The binder covers a patch of the target where a loop runs into a helix, with exposed proline, phenylalanine and isoleucine side chains bordered by polar residues and several arginines. The target is the N-terminal domain of a glutathione S-transferase from Gammaproteobacteria.

Target sequence: MATSPQNPAVVTRDDQEQEQVDRETDNLALYYYDTCPFCIRVLRTIERLRLKIELRDIRRVPAYREQLLQGGGSSTVPCLLIQKDDGSLDWLYESDAIMGYLEDRFA

The starting design is a 74-residue helical minibinder: SMSEEEFVKLLKEILEILKDTEDEEFKRNYNDIKQFLDAYENGELEEDIVETYMEKFSDKREELYEEAKKKANQ

Predicted structure:
Amino acid sequence: MATSPQNPAVVTRDDQEQEQVDRETDNLALYYYDTCPFCIRVLRTIERLRLKIELRDIRRVPAYREQLLQGGGSSTVPCLLIQKDDGSLDWLYESDAIMGYLEDRFA
Amino acid sequence: SMSEEEFVKLLKEILEILKDTEDEEFKRNYNDIKQFLDAYENGELEEDIVETYMEKFSDKREELYEEAKKKANQ
Repeated sequence: MATSPQNPAVVTRDDQEQEQVDRETDNLALYYYDTCPFCIRVLRTIERLRLKIELRDIRRVPAYREQLLQGGGSSTVPCLLIQKDDGSLDWLYESDAIMGYLEDRFA
Repeated sequence: SMSEEEFVKLLKEILEILKDTEDEEFKRNYNDIKQFLDAYENGELEEDIVETYMEKFSDKREELYEEAKKKANQ
């Protein structure tokens, strides 16, 4: 049985486009831990889209868990921190939402 | 290599060993495994995600099993 979703191909970009994308991800950080299945889903999307996003492992660095709880209101992962142009912070929870955001912005 | 079905059975066995633990790391491991099994049984995980989880868990498996056995013998 063929599954409905296909594994999308890794994105390719010329060097100039890739440099721009790498600058545009400076405002992003992902809170995660490495055996979280929903975090793995987001990380695979990050890899496929060839994004350089700061990774904050809440199990190896306790301060990251505190940041996530205090800033976002929950220690649940994955959570994508988005610093907006006005300096305010969005804390985007849920792997489906994070993947959709990344696809919309960088695909 | 271990089949997906065998892996799920192993995870359930580990959950049973860990269910009454007072160790904070083992409590966390219990919750992590429960989260995976719930998502897996609800059809929420793509096959390649399950395969990745199995690989990452394999590095942890022997450690968890031996620590759980040690606790059970105290």

Its helix 2, helix 3 and the loop between them face the target's loop residues Tyr33, Thr35 and Arg59 and helical residues Pro37, Phe38, Ile40, Arg41 and Arg44. Every structure here, and every gain, loss or tie, is estimated by computation rather than measured. All mutations are in the binder, and each mutant is built on and compared with the best design so far.

## Mutant 1: D48E, F57Q

With D48E and F57Q, both in helix 3, computed binding goes up sharply. Glu48 keeps the salt bridge and packing that aspartate has with the target's Arg44. Gln57 just grazes the target's Thr35, whereas phenylalanine has no stable contact. In helix 2, Asp32 gains a hydrogen bond to target Thr35, and Gln35 settles against target Pro37. This suggests a better-seated binder, though neither mutation can take the credit alone. Both carry forward.

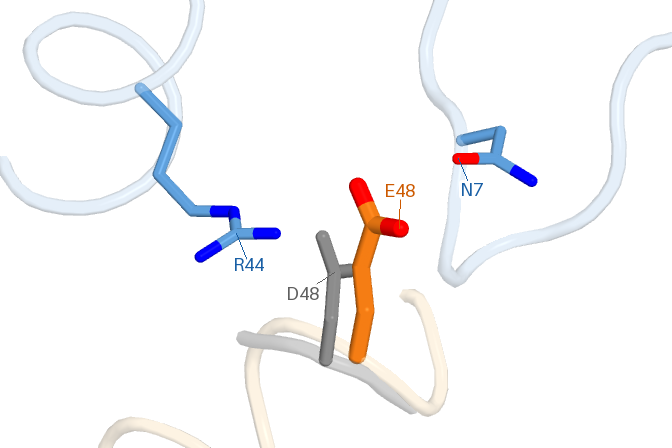
D48E beside target Asn7 and Arg44, with the old side chain gray, the new one orange and target residues blue. Each close-up shows one of several predicted models, with close polar atoms joined by dashes; the text counts only contacts that most of the models share.

## Mutant 2: Q35N

Q35N, in helix 2, ranks lower. Glutamine hydrogen-bonds to the target's Tyr33 and rests on its Pro37, while asparagine holds neither contact. The amide is the same but sits on a chain one carbon shorter, so the likely problem is reach. Gln35 stays.

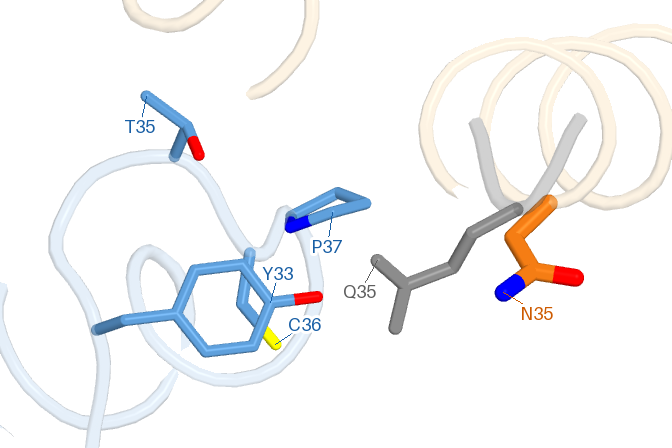
Q35N with target Tyr33, Thr35, Cys36 and Pro37.

## Mutant 3: D32Q, L45I

Combining D32Q in helix 2 with L45I in the loop is predicted to diminish binding greatly. Asp32 normally hydrogen-bonds to target Thr35 and forms a salt bridge with target Arg59, while Leu45 lies against the target's Pro37 and Phe38. The mutant cannot be placed reliably, so its contacts are unknown. The lost charge, isoleucine's branching near the backbone, or both could be responsible. Neither mutation is kept.

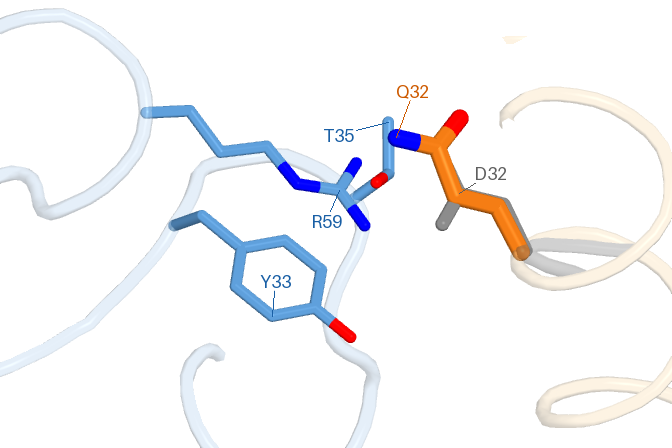
D32Q overlaid on the earlier design's pose, near target Tyr33, Thr35 and Arg59.

## Mutant 4: Q35W, I49Y

The Q35W and I49Y mutant underperforms badly in silico and is discarded. Gln35 contacts the target's Tyr33 and Pro37, and Ile49 in helix 3 nestles against its Ile40, Arg41 and Arg44. With large aromatics at both positions, no trustworthy arrangement of the complex emerges. Crowding is plausible, but it cannot be pinned on either ring.

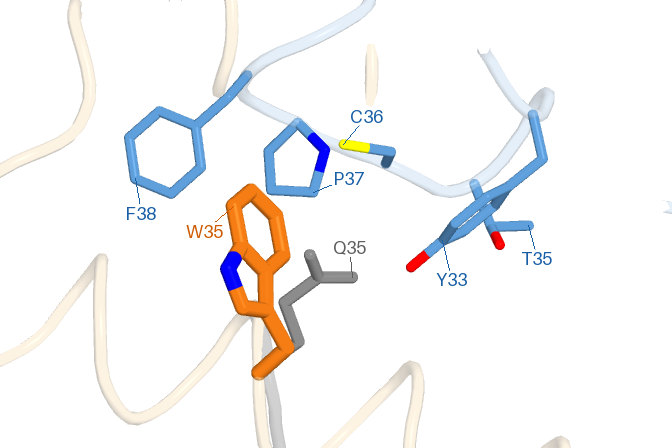
Q35W placed on the earlier design's pose, with target Tyr33, Pro37 and Phe38 among its neighbors.

## Mutant 5: R28I, A39L

Computed binding goes down with R28I and A39L, both in helix 2. Ile28 removes a positive charge close to the target's Arg59, but also most of the packing against it. Leu39 reaches target Pro37 as well as Phe38, which alanine already touches.

Elsewhere, binder Asp32, Glu44 and Lys56 gain contacts with target Tyr33, Arg41 and Asp34, respectively. However, Asp32 loses its hydrogen bond to target Thr35, and binder Gln35 and Phe36 come off target Pro37. The pair seems to shift the interface into a poorer fit, and it is dropped.

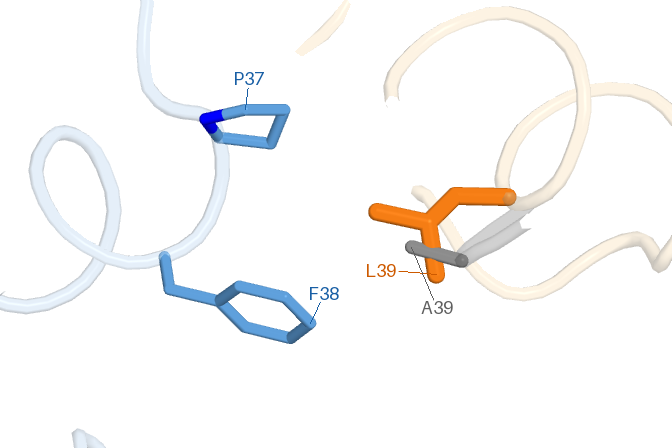
A39L next to target Pro37 and Phe38.

## Mutant 6: E46G

On its own, E46G ranks far lower. Glu46, in the loop before helix 3, forms a salt bridge with the target's Arg41, and the glycine mutant has no dependable placement. Glycine both removes the charge and loosens the backbone, and either effect may matter. Glu46 remains.

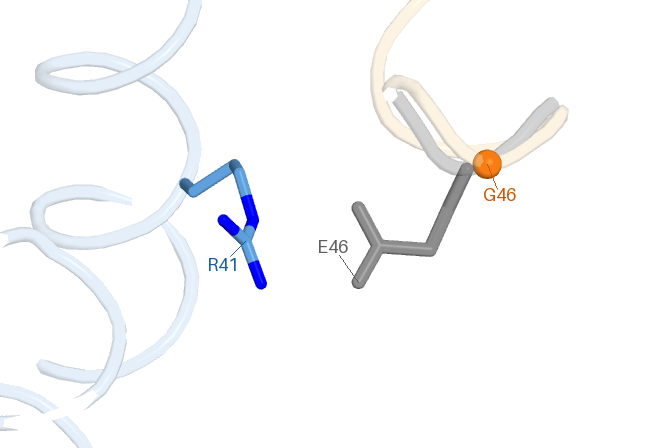
E46G and target Arg41.

## Mutant 7: E44R, Q57R

Together, E44R and Q57R send computed binding down steeply. Beforehand, the binder's loop residue Glu44 leans on target Phe38, and Gln57 brushes target Thr35. Afterward, the complex is too uncertain to read contacts from. Adding positive charge opposite an arginine-rich surface is a likely liability, although the two effects are not separated. Neither arginine is adopted.

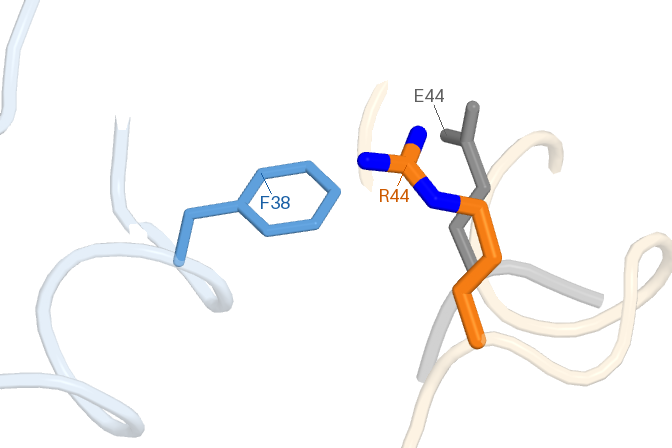
E44R beside target Phe38.

## Mutant 8: Y53I

Y53I, in helix 3, is predicted to diminish binding substantially. Tyrosine covers the target's Thr35 and Ile40, whereas isoleucine keeps Ile40 and trades Thr35 for Pro37. Binder Asp32 also loses its hydrogen bond to target Thr35, and Gln35 its packing on target Pro37. The long aromatic side chain may set the spacing that lets helix 2 make those contacts. Tyr53 is retained.

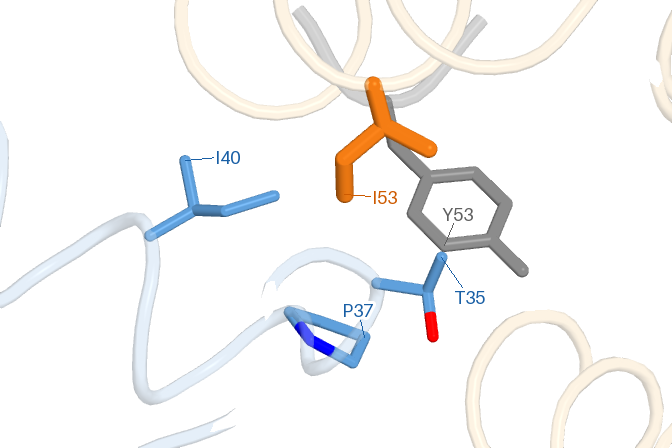
Y53I with target Thr35, Pro37 and Ile40.

## Mutant 9: I49V

I49V outperforms the best design so far in silico and carries forward. Valine, one carbon smaller, still sits against the target's Ile40 and Arg41 but no longer reaches its Arg44. Binder Glu48 also loses its salt bridge to that arginine. These losses do not explain the gain, though a compact hydrophobic residue may simply fit more comfortably here.

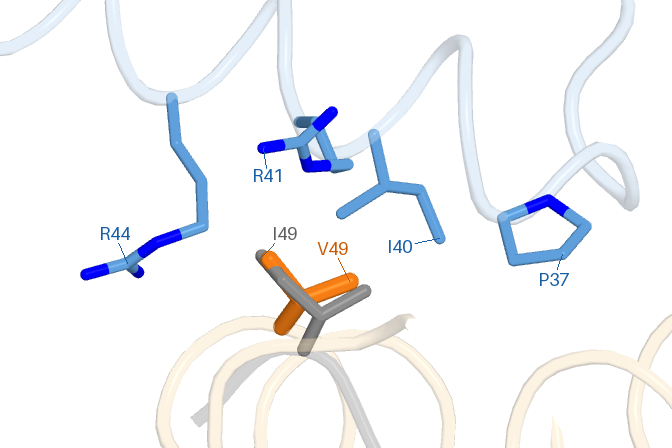
I49V among target Pro37, Ile40, Arg41 and Arg44.

## Mutant 10: T21S, Q57H

Adding T21S and Q57H is predicted to boost binding. Binder position 21 lies in a loop and makes no lasting target contact with either residue. Gln57 only skims the target's Asp34 and Thr35, whereas histidine packs against both and hydrogen-bonds to the Asp34 backbone. Its flat, polar ring is the likelier contributor, though this mutant does not isolate it. Both mutations are kept.

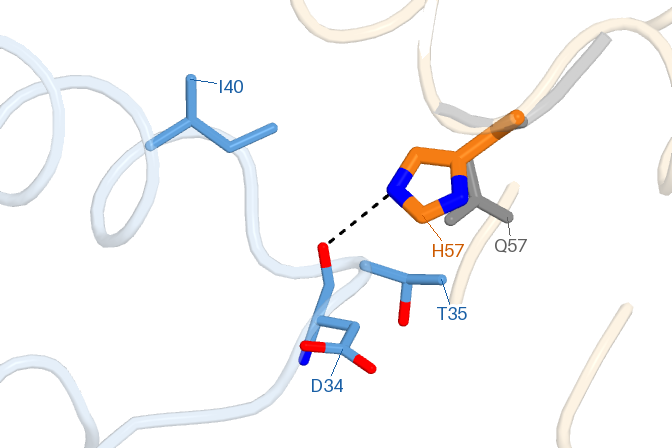
Q57H near target Asp34, Thr35 and Ile40.

## Mutant 11: R28E, E46Q

R28E with E46Q ranks lower. Glu28 turns a like-charge encounter with the target's Arg59 into a salt bridge and keeps the packing. Meanwhile, neutral Gln46 loses the bridge to target Arg41 and finds no stable replacement. The lost bridge may be worth more than the new one, but the effect of R28E alone is unknown. The pair is set aside.

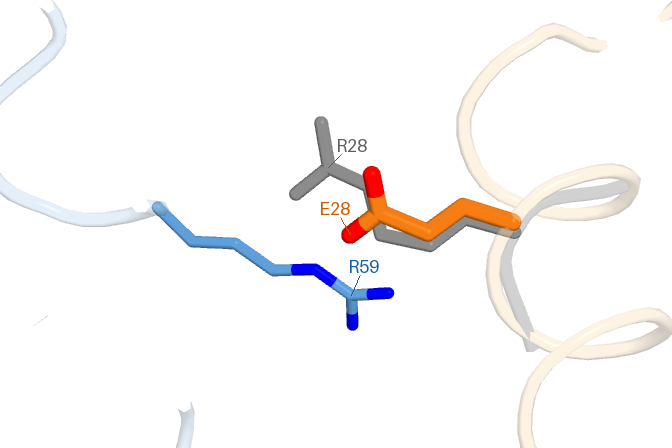
R28E and target Arg59.

## Mutant 12: V49W

With V49W, computed binding goes down dramatically. Valine fits against the target's Ile40 and Arg41, while the tryptophan mutant yields no credible docked position. Since trimming isoleucine to valine ranks higher, the natural inference is that this spot has too little room for a bulky ring. Val49 stays.

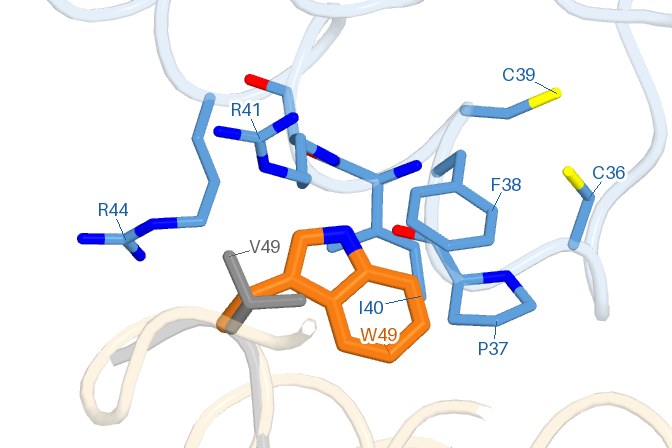
V49W superimposed on the earlier design's pose, with target residues including Pro37, Ile40, Arg41 and Arg44.

## Mutant 13: D32Q, H57Q

The combination of D32Q and H57Q underperforms by a wide margin in silico. Asp32 hydrogen-bonds to and packs against target Thr35 and pairs with target Arg59, but Gln32 makes only glancing contact with either. Gln57 still rests on target Thr35 but gives up histidine's contacts with target Asp34. Two polar attachments go at once, so their shares of the loss are unclear. Neither mutation is kept.

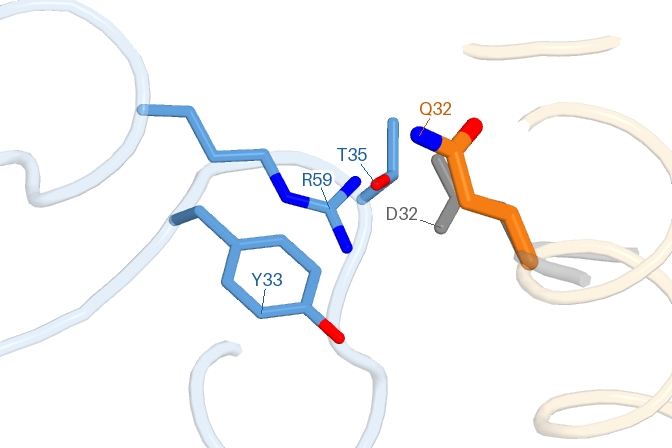
D32Q with target Tyr33, Thr35 and Arg59.

## Mutant 14: R28P, V49S

R28P plus V49S ranks much lower and is rejected. Arg28 ordinarily lies along target Arg59, and Val49 against target Ile40 and Arg41, but where this mutant sits is uncertain. Proline could disrupt helix 2, and serine offers little of valine's nonpolar surface. Either might account for the result.

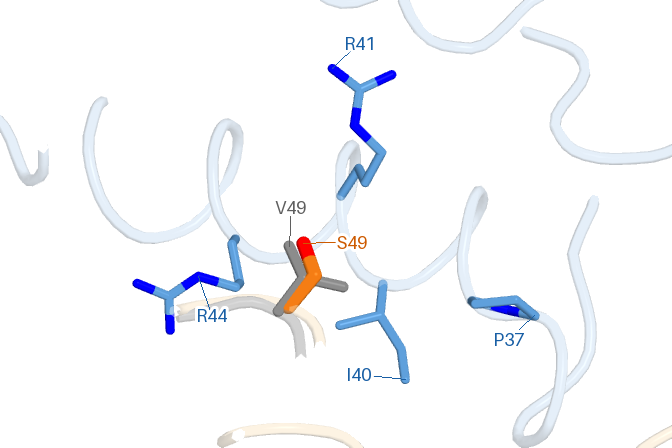
V49S laid onto the earlier design's pose, near target Pro37, Ile40, Arg41 and Arg44.

## Mutant 15: V8L, Q35H

V8L and Q35H leave computed binding essentially unchanged. Position 8, in binder helix 1, has no persistent target contact before or after. His35 gives up the hydrogen bond to the target's Tyr33, but stays on its Pro37 and adds its Phe38. The extra packing may offset the lost bond. With no clear gain, the best design so far stands.

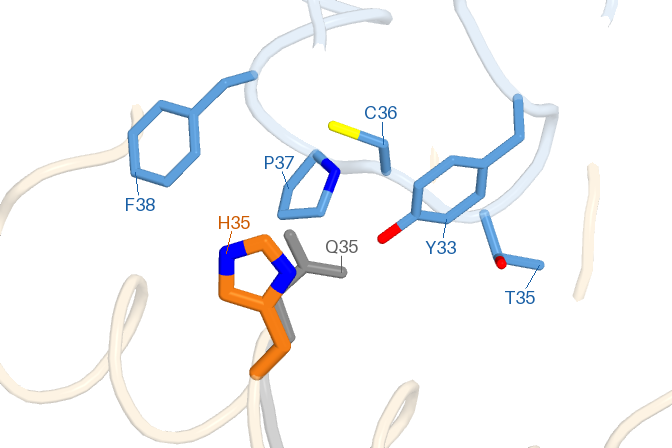
Q35H with nearby target residues, including Tyr33, Pro37 and Phe38.

## Mutant 16: E46Q, H57Q

Pairing E46Q with H57Q is predicted to diminish binding severely. Gln46 loses the salt bridge to target Arg41. Gln57 loses the hydrogen bond to the backbone of target Asp34 and scarcely reaches that residue or the adjacent Thr35. This fits the earlier hints that the acid at 46 and the ring at 57 are both useful, without apportioning the loss. Glu46 and His57 remain.

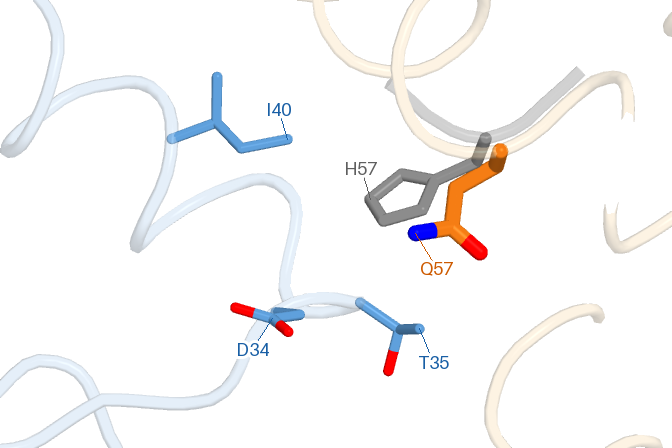
H57Q beside target Asp34, Thr35 and Ile40.

## Mutant 17: Q35R, F36M

Computed binding goes far down with Q35R and F36M, neighbors in helix 2. Arg35 holds neither of glutamine's contacts with target Tyr33 and Pro37, while Met36 touches Pro37 as phenylalanine does. Binder Leu45 and Val49 gain packing on target Arg41 and Pro37, respectively, but Arg28 leaves target Arg59 and Asp32 loses its hydrogen bond to target Thr35. Helix 2 may be slipping away from the target's loops, through either mutation. Both are dropped.

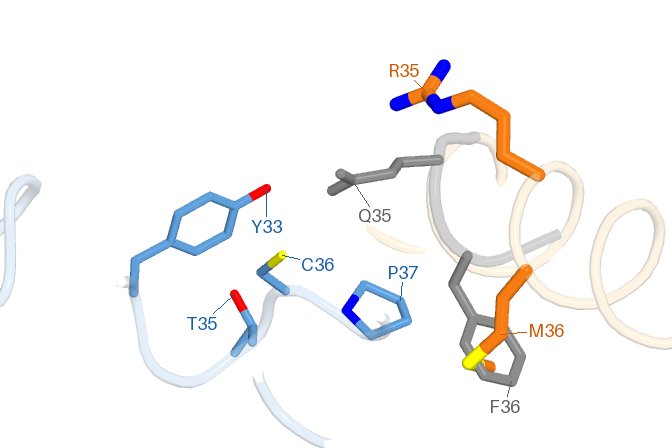
Q35R and F36M with target Tyr33, Thr35, Cys36 and Pro37.

## Mutant 18: D32W, Q35L

The D32W and Q35L mutant underperforms heavily in silico and is not kept. Binder Asp32 and Gln35 supply polar bonds to the target's Thr35, Arg59 and Tyr33. Their hydrophobic replacements are poorly suited to reproducing those bonds, and tryptophan may also be too large. No reliable complex is predicted, so these explanations remain tentative.

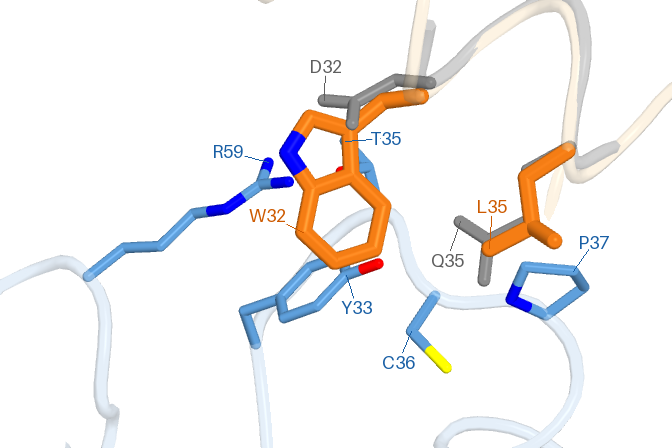
D32W and Q35L overlaid on the earlier design's pose, with target residues including Tyr33, Thr35, Pro37 and Arg59.

## The final design and what the target wants

The overall best is mutant 10, which differs from the start by T21S, D48E, I49V and F57H. It ranks far higher than the starting design, and its interface is predicted with confidence.

Final sequence: SMSEEEFVKLLKEILEILKDSEDEEFKRNYNDIKQFLDAYENGELEEEVVETYMEKHSDKREELYEEAKKKANQ

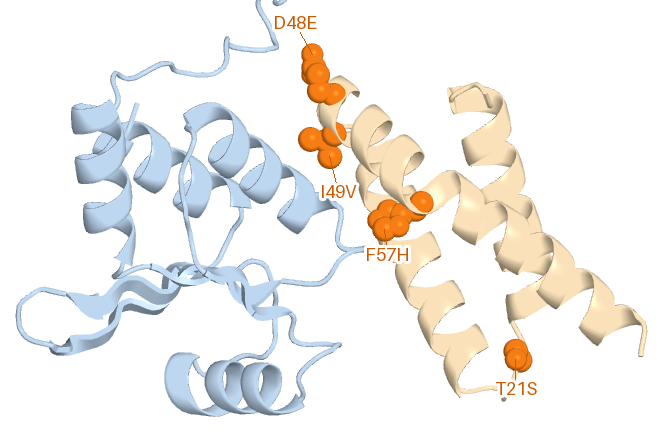
The whole final complex, with the target pale blue, the binder pale orange and the side chains that differ from the start as orange spheres.

The predictions favor a closely fitted nonpolar center. Binder Phe36, Ala39 and Leu45 cover the target's Pro37 and Phe38, while Val49, Thr52 and Tyr53 surround its Ile40. Single mutations give the clearest guidance: position 49 prefers compact valine to isoleucine or tryptophan, and position 53 prefers tyrosine to isoleucine.

Around that center, they favor acids at binder positions 32 and 46, facing target Arg59 and Arg41, and histidine at 57, reaching the backbone of target Asp34. The evidence for 32 and 57 comes only from paired mutations. Position 35 suits a polar side chain that reaches target Pro37, such as glutamine or histidine. Glu48 rests against the target's Asn7 and Arg44, though its own contribution is never isolated.

The predictions argue against bulk at 49, shortening at 35, and removing the acids at 32 or 46. Mutants with new arginines at the interface, proline in helix 2 or serine at 49 also rank far lower, although each carries a second mutation.